Student: The target is a carrier domain-containing protein from Actinomycetes, possibly just one domain of it: MHTLDQTEISNRVLAVLEKRFGDAARALTADADLSDTLPGFDSLAALEYVNSVEGEFGIEVDFVGDDVRHWFSTLGRTTEYVRERVEDMTA

The starting design is a 76-residue minibinder: SKTLTIKMSLEGDTVKITLRDDNGNTYVITIRSKNPRKVFKRLMESASAFGLDLLKYEVHLDDELDESFEEVLDNN

This is the structural model for those sequences.
Amino acid sequence: MHTLDQTEISNRVLAVLEKRFGDAARALTADADLSDTLPGFDSLAALEYVNSVEGEFGIEVDFVGDDVRHWFSTLGRTTEYVRERVEDMTA
Amino acid sequence: SKTLTIKMSLEGDTVKITLRDDNGNTYVITIRSKNPRKVFKRLMESASAFGLDLLKYEVHLDDELDESFEEVLDNN
Repeated sequence: MHTLDQTEISNRVLAVLEKRFGDAARALTADADLSDTLPGFDSLAALEYVNSVEGEFGIEVDFVGDDVRHWFSTLGRTTEYVRERVEDMTA
Repeated sequence: SKTLTIKMSLEGDTVKITLRDDNGNTYVITIRSKNPRKVFKRLMESASAFGLDLLKYEVHLDDELDESFEEVLDNN
């Protein structure tokens, strides 16, 4: 069995965003820039988001080595980052 | 400088972090971990990655956490 599929990861990431942003998060496309699209997505909201995703999936984000601003800038990029990190944990 | 209030608690293997800014906005992070020291260190690393290390932090730890986390971080 493959690990989590990309749709499941994306839906769980979206649920994290939905806690703060409600209906605006439900309208997101995979490539929409979160800071441009979600009202109130400031640096503290970004901090909450990244750490909440880390907690949701039990992954460790490399805040020093990875370009976290890039990887967490859209739903699609976050989904791909999580998938790769989850695969690393199970390899 | 602005102040970020950070409250941490540990319930079983889950660390809960509540952040409150000067405007009364509240942010909540929940992480599965039995190591709140590591969680706090990683929170501060993430804060630095988003340019938040210029804030003054007030840190409040639940009674069940190690007292060594009661230090106030000053980024001046």

Where do they meet?

Tutor: At a mostly helical site. The binder's third strand lies against target R20, L44, E48 and N51. Its first helix and a loop cover a hydrophobic patch around target L47, V50 and F63, bordered by acidic E54 and E60. All structures and binding effects here are computed predictions, not measurements.

Student: Round 1 is Y27Q+A49L+F50L. Y27 rests on target R20, L44, A45 and E48, and F50 on target A46, L47, V50, V68 and R69. A49 has a backbone hydrogen bond to that arginine.

Tutor: It ranks far worse, with no reliable pose. Losing two aromatic rings may empty the interface, though no substitution can be singled out.

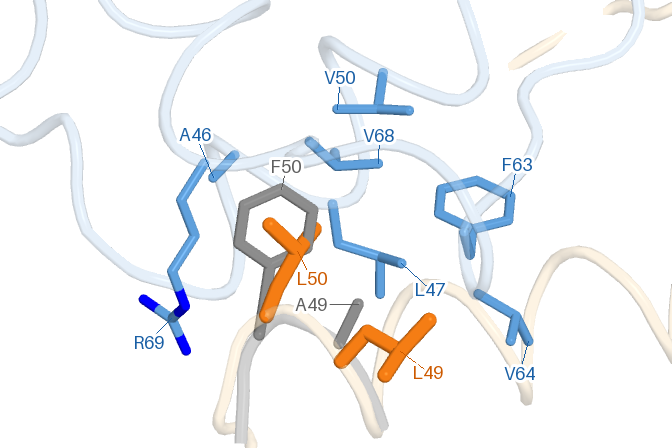
F50L and A49L near target L47, V50 and R69, with old side chains gray, new ones orange and target residues blue. Here and below, any dashes link polar atoms that lie close in one sampled model; the description keeps to bonds found in a majority of the models.

Student: What about T26V+I31V+F50Y? T26 has a backbone bond to target R20, I31 grazes target N51 and G55, and F50 covers the hydrophobic patch.

Tutor: It ranks about the same. V26 keeps the backbone bond, I31 makes no lasting contact, and Y50 retains its partners except target L47. Another aromatic seems acceptable there.

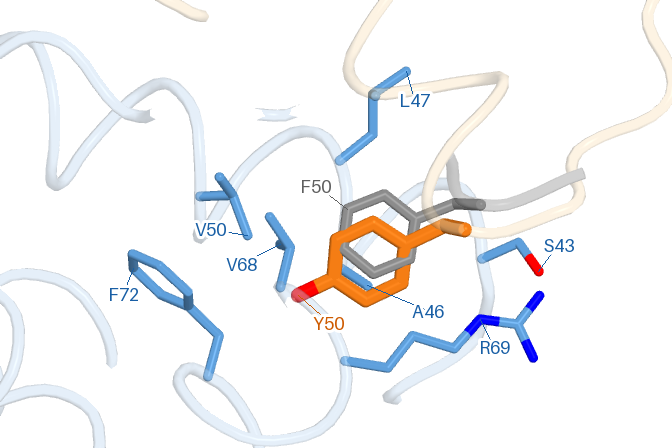
F50Y beside target A46, V50, V68 and R69.

Student: K38E reverses a charge on the helix that pairs with target E60.

Tutor: Little change is predicted. E38 has no steady partner, so that salt bridge appears dispensable.

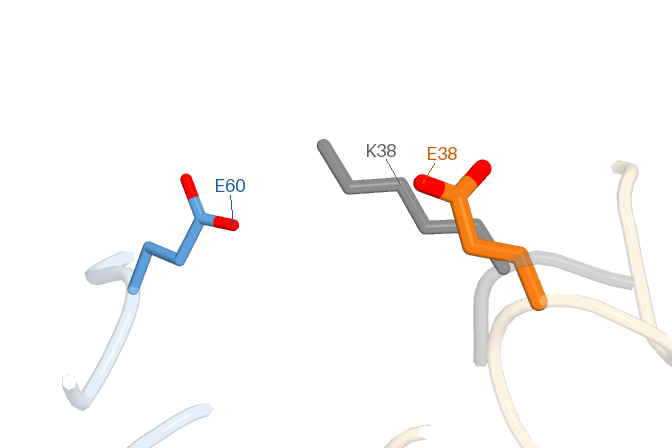
K38E with target E60.

Student: Round 4 puts L43F+E45P+A49F in the helix. The old residues respectively touch target L47, brush F63 and bond to R69.

Tutor: This is predicted to destabilize the complex severely, leaving its arrangement uncertain. Proline may disrupt the helix, or the new rings may crowd it.

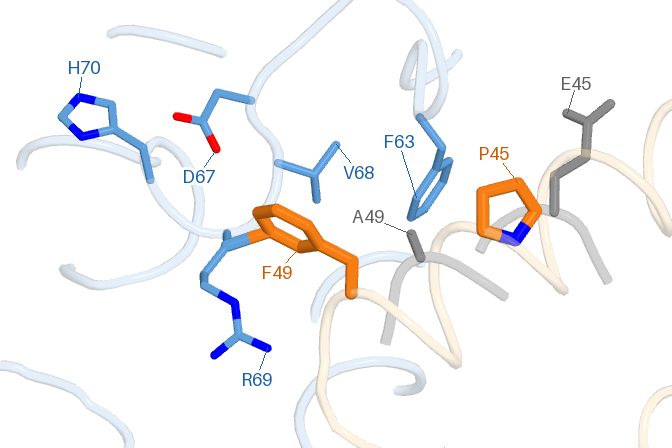
A49F and E45P near target F63, V68 and R69.

Student: And R42V+F50M+L52F? Besides F50 on the patch, it replaces R42, which contacts target E54, E60, V61 and F63, and loop residue L52, against target S43, L44 and L47.

Tutor: It ranks far worse, and no dependable pose emerges. Valine cannot reproduce arginine's salt bridge to target E54, one possible cause among several.

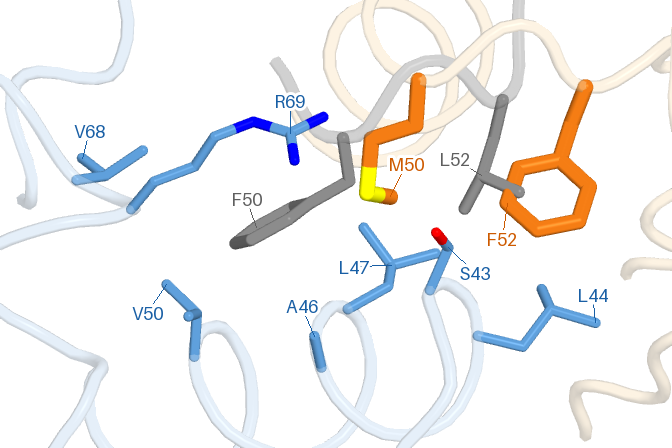
F50M and L52F near target S43, L44 and L47, with the variant laid onto the earlier pose.

Student: I29Q changes a strand residue lying against target E48 and N51.

Tutor: It ranks worse. Q29 hydrogen-bonds to target S52 and some packing appears elsewhere, but binder T26, V28 and S46 lose their hydrogen bonds. The polar side chain probably shifts the strand.

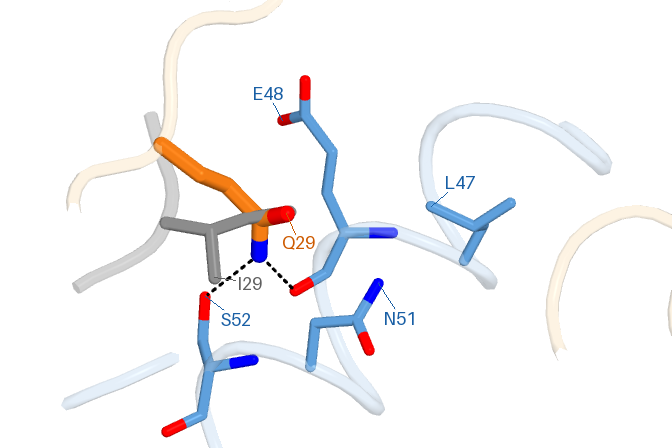
I29Q among target L47, E48, N51 and S52.

Student: What does S46F do? This helix serine bonds to target N51 and touches F63.

Tutor: It is expected to hurt badly. The binder cannot be placed confidently, which suggests there is no room for a ring.

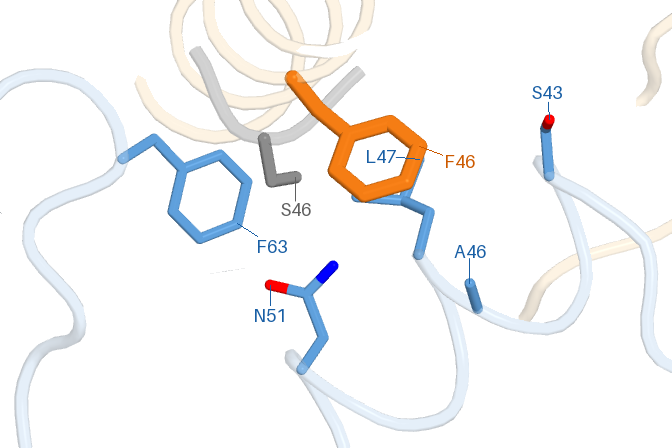
S46F near target L47, N51 and F63.

Student: Round 8 is T30R+E45D+L52I. T30 skims target G55, E45 skims target F63, and L52 sits against target S43, L44 and L47.

Tutor: It ranks better and replaces the start as the working design. R30 gains a backbone bond to target N51, D45 meets target V64, and I52 keeps the same partners. Binder R42 adds a salt bridge to target E60, while target L47 trades binder L43 for I29. The binder may sit more snugly, but the credit cannot be divided.

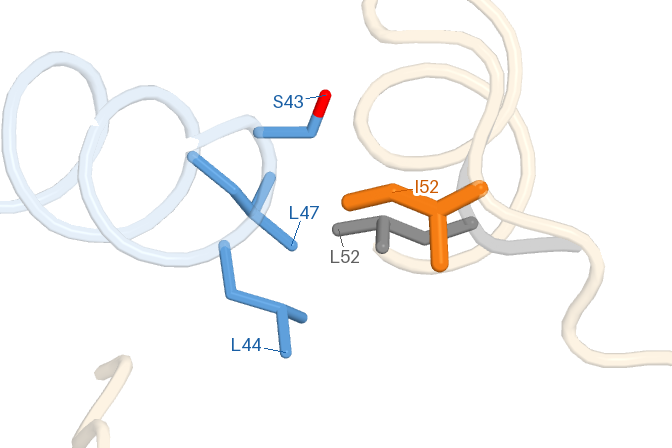
L52I against target S43, L44 and L47.

Student: Next is L19V+I29R+K38Q. L19, on the second strand, grazes target L44 and L47, I29 touches target L47 and N51, and K38 currently has no steady partner.

Tutor: Strong destabilization is predicted, without a trustworthy pose. A charge at 29 beside target L47 is a plausible cause, since glutamine there also ranks worse.

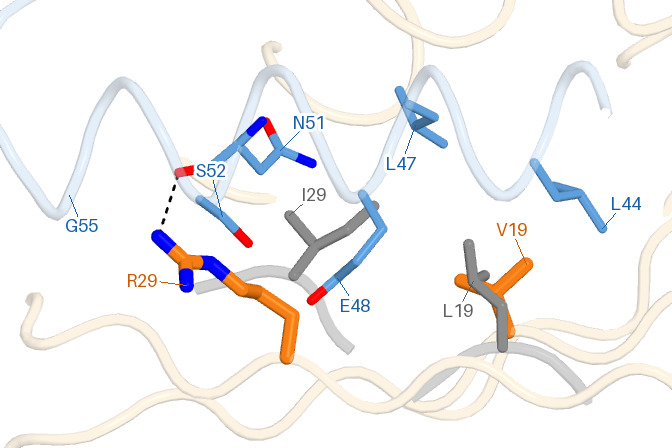
I29R and L19V near target L44, L47 and N51.

Student: How about L19M+D21E+Y27L? L19 and D21 only brush the target around L44. Y27 has its broad packing plus a hydrogen bond to target D42.

Tutor: It ranks far worse. L27 reaches only target L44, which binder L4 no longer touches, and M19 and E21 make no lasting contacts. Losing tyrosine's reach is the likeliest explanation.

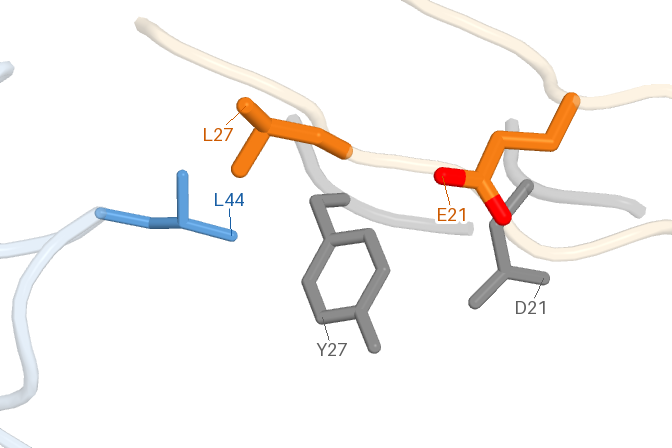
Y27L and D21E near target L44, with the old binder laid onto the new pose.

Student: Round 11 is A47L. This helix alanine scarcely reaches the target's own L47.

Tutor: It is predicted to stabilize the complex and joins the working design. The two leucines now pack together, and binder S46 also meets target L47, although binder L4 loses target L44. The larger side chain probably fills a hydrophobic gap.

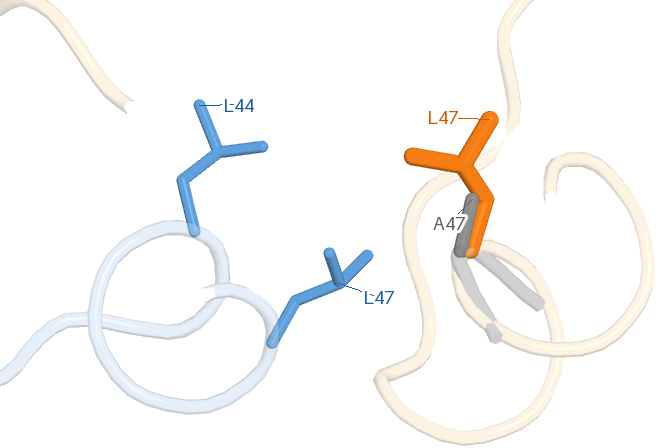
A47L beside target L44 and L47.

Student: What of N35D+R42K+S46G? Loop residue N35 has no steady contact, R42 pairs with target E54 and E60, and S46 touches target L47 and F63.

Tutor: The ranking hardly moves. D35 stays unengaged and G46 makes only faint contact. K42 loses target E60 but keeps E54, V61 and F63, which may be enough.

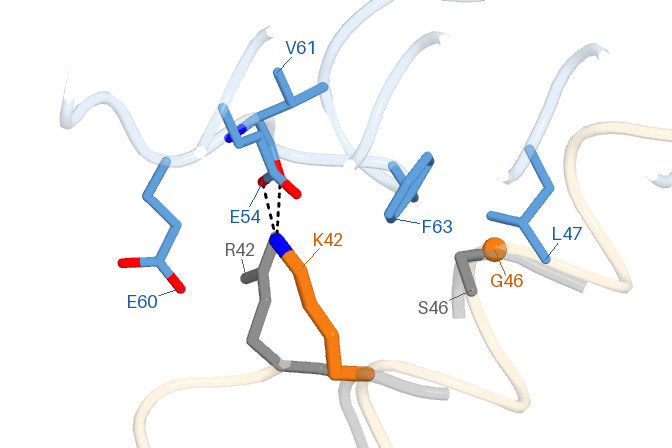
R42K and S46G near target L47, E54, E60 and F63.

Student: Then I29L+S46G+F50M. All three old residues touch target L47, and F50 now has backbone bonds to target S43 and R69.

Tutor: It ranks about level. L29 keeps isoleucine's contacts, and G46 again contributes little. M50 loses target V50 and R69 but lies against S43, A46, L47 and V68, so a flexible hydrophobic chain can apparently replace the ring.

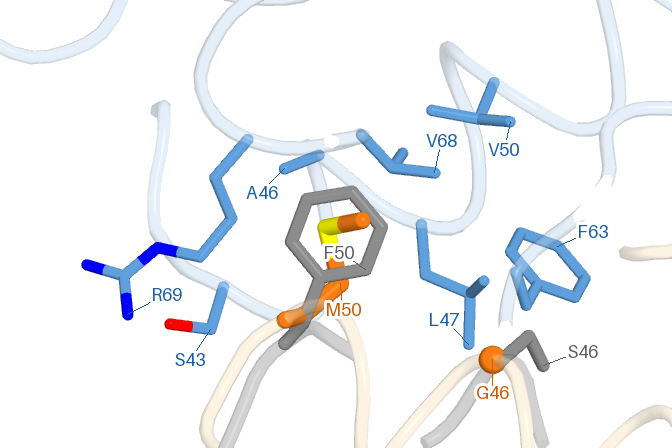
F50M and S46G near target S43, L47, F63 and V68.

Student: R42K+S46G+F50M recombines those substitutions, across the acidic edge and the hydrophobic patch.

Tutor: It is expected neither to help nor to hurt. K42 keeps only the bridge to target E54, G46 hardly engages, and M50 packs against target S43, A46 and L47. The thinner contacts do not explain the unchanged ranking. Still, tolerance of M50 points toward R42V or L52F as the trouble in round 5.

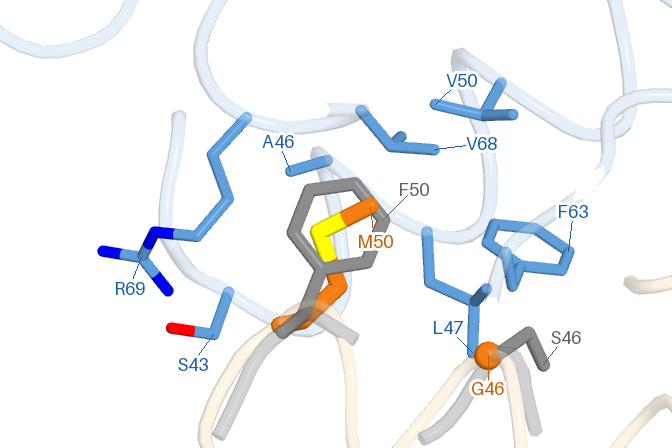
F50M and S46G with target S43, A46, L47 and R69.

Student: Round 15 is K38D+D45I+A49E. K38 here pairs with target E60, D45 touches target V64, and A49 meets target F63 and R69.

Tutor: It ranks far worse, with no convincing pose. Glutamate beside target F63 could be costly. Every variant enlarging A49 fares badly, but always alongside other substitutions.

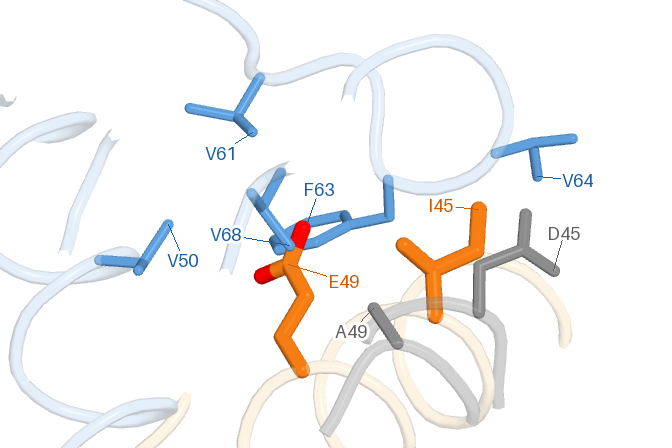
A49E and D45I near target F63, V64 and V68, with the variant laid onto the earlier pose.

Student: And I29L alone, where isoleucine contacts target L47, E48 and N51?

Tutor: It ranks about the same, with the same partners. Compared with glutamine and arginine, this suggests that hydrophobic character matters more than branching.

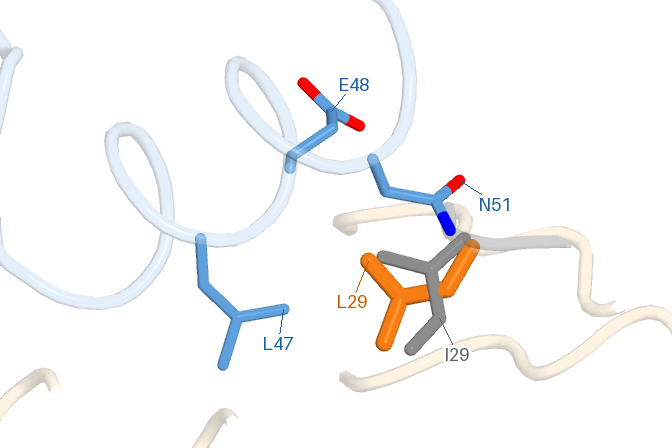
I29L against target L47, E48 and N51.

Student: Y27K replaces the tyrosine touching target R20, D42, L44, A45 and E48. What happens?

Tutor: It is predicted to destabilize the complex greatly, and no reliable pose remains. Despite the nearby acids, a positive charge apparently cannot replace the ring's broad surface and hydroxyl.

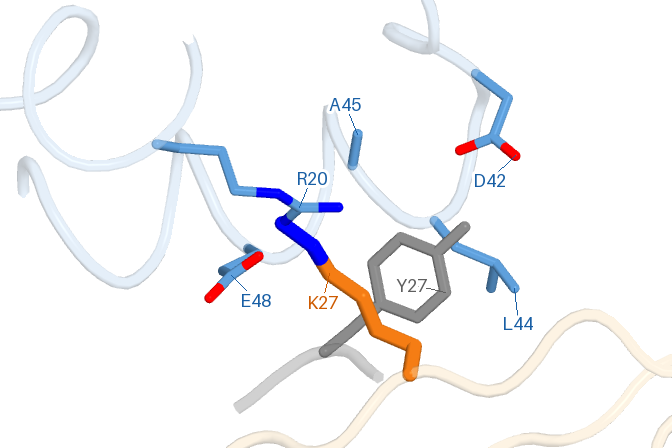
Y27K among target R20, D42, L44, A45 and E48.

Student: Which design ranks best overall?

Tutor: The working design with T30R+E45D+A47L+L52I, which ranks far better than the start and has a confidently predicted interface: SKTLTIKMSLEGDTVKITLRDDNGNTYVIRIRSKNPRKVFKRLMDSLSAFGIDLLKYEVHLDDELDESFEEVLDNN

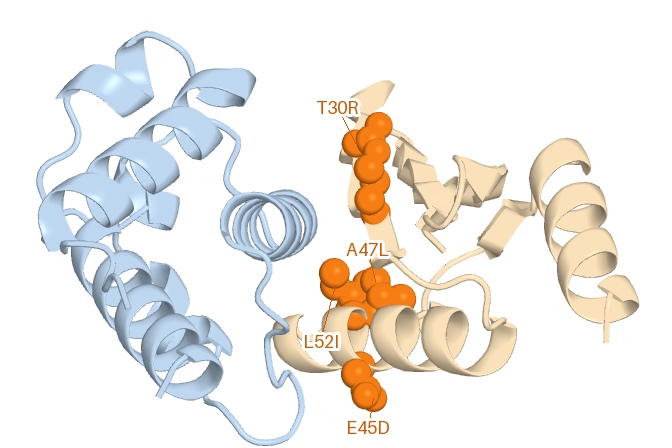
The final complex, with the target pale blue, the binder pale orange and side chains that differ from the start as orange spheres.

Student: So what does this target want from a binder?

Tutor: The predictions favor hydrophobic cover around target L47: leucine at binder position 47, isoleucine or leucine at 29 and 52, and phenylalanine at 50, where tyrosine and methionine are tolerated in combinations. Along the strand, they favor tyrosine at 27 and backbone bonds to target R20, E48 and N51. Arginine or lysine at 42 suits target E54, whereas the charge at 38 seems optional. They disfavor replacing binder Y27, polar residues at 29 and bulk at 46. Less certainly, they favor keeping 49 small and proline out of the helix.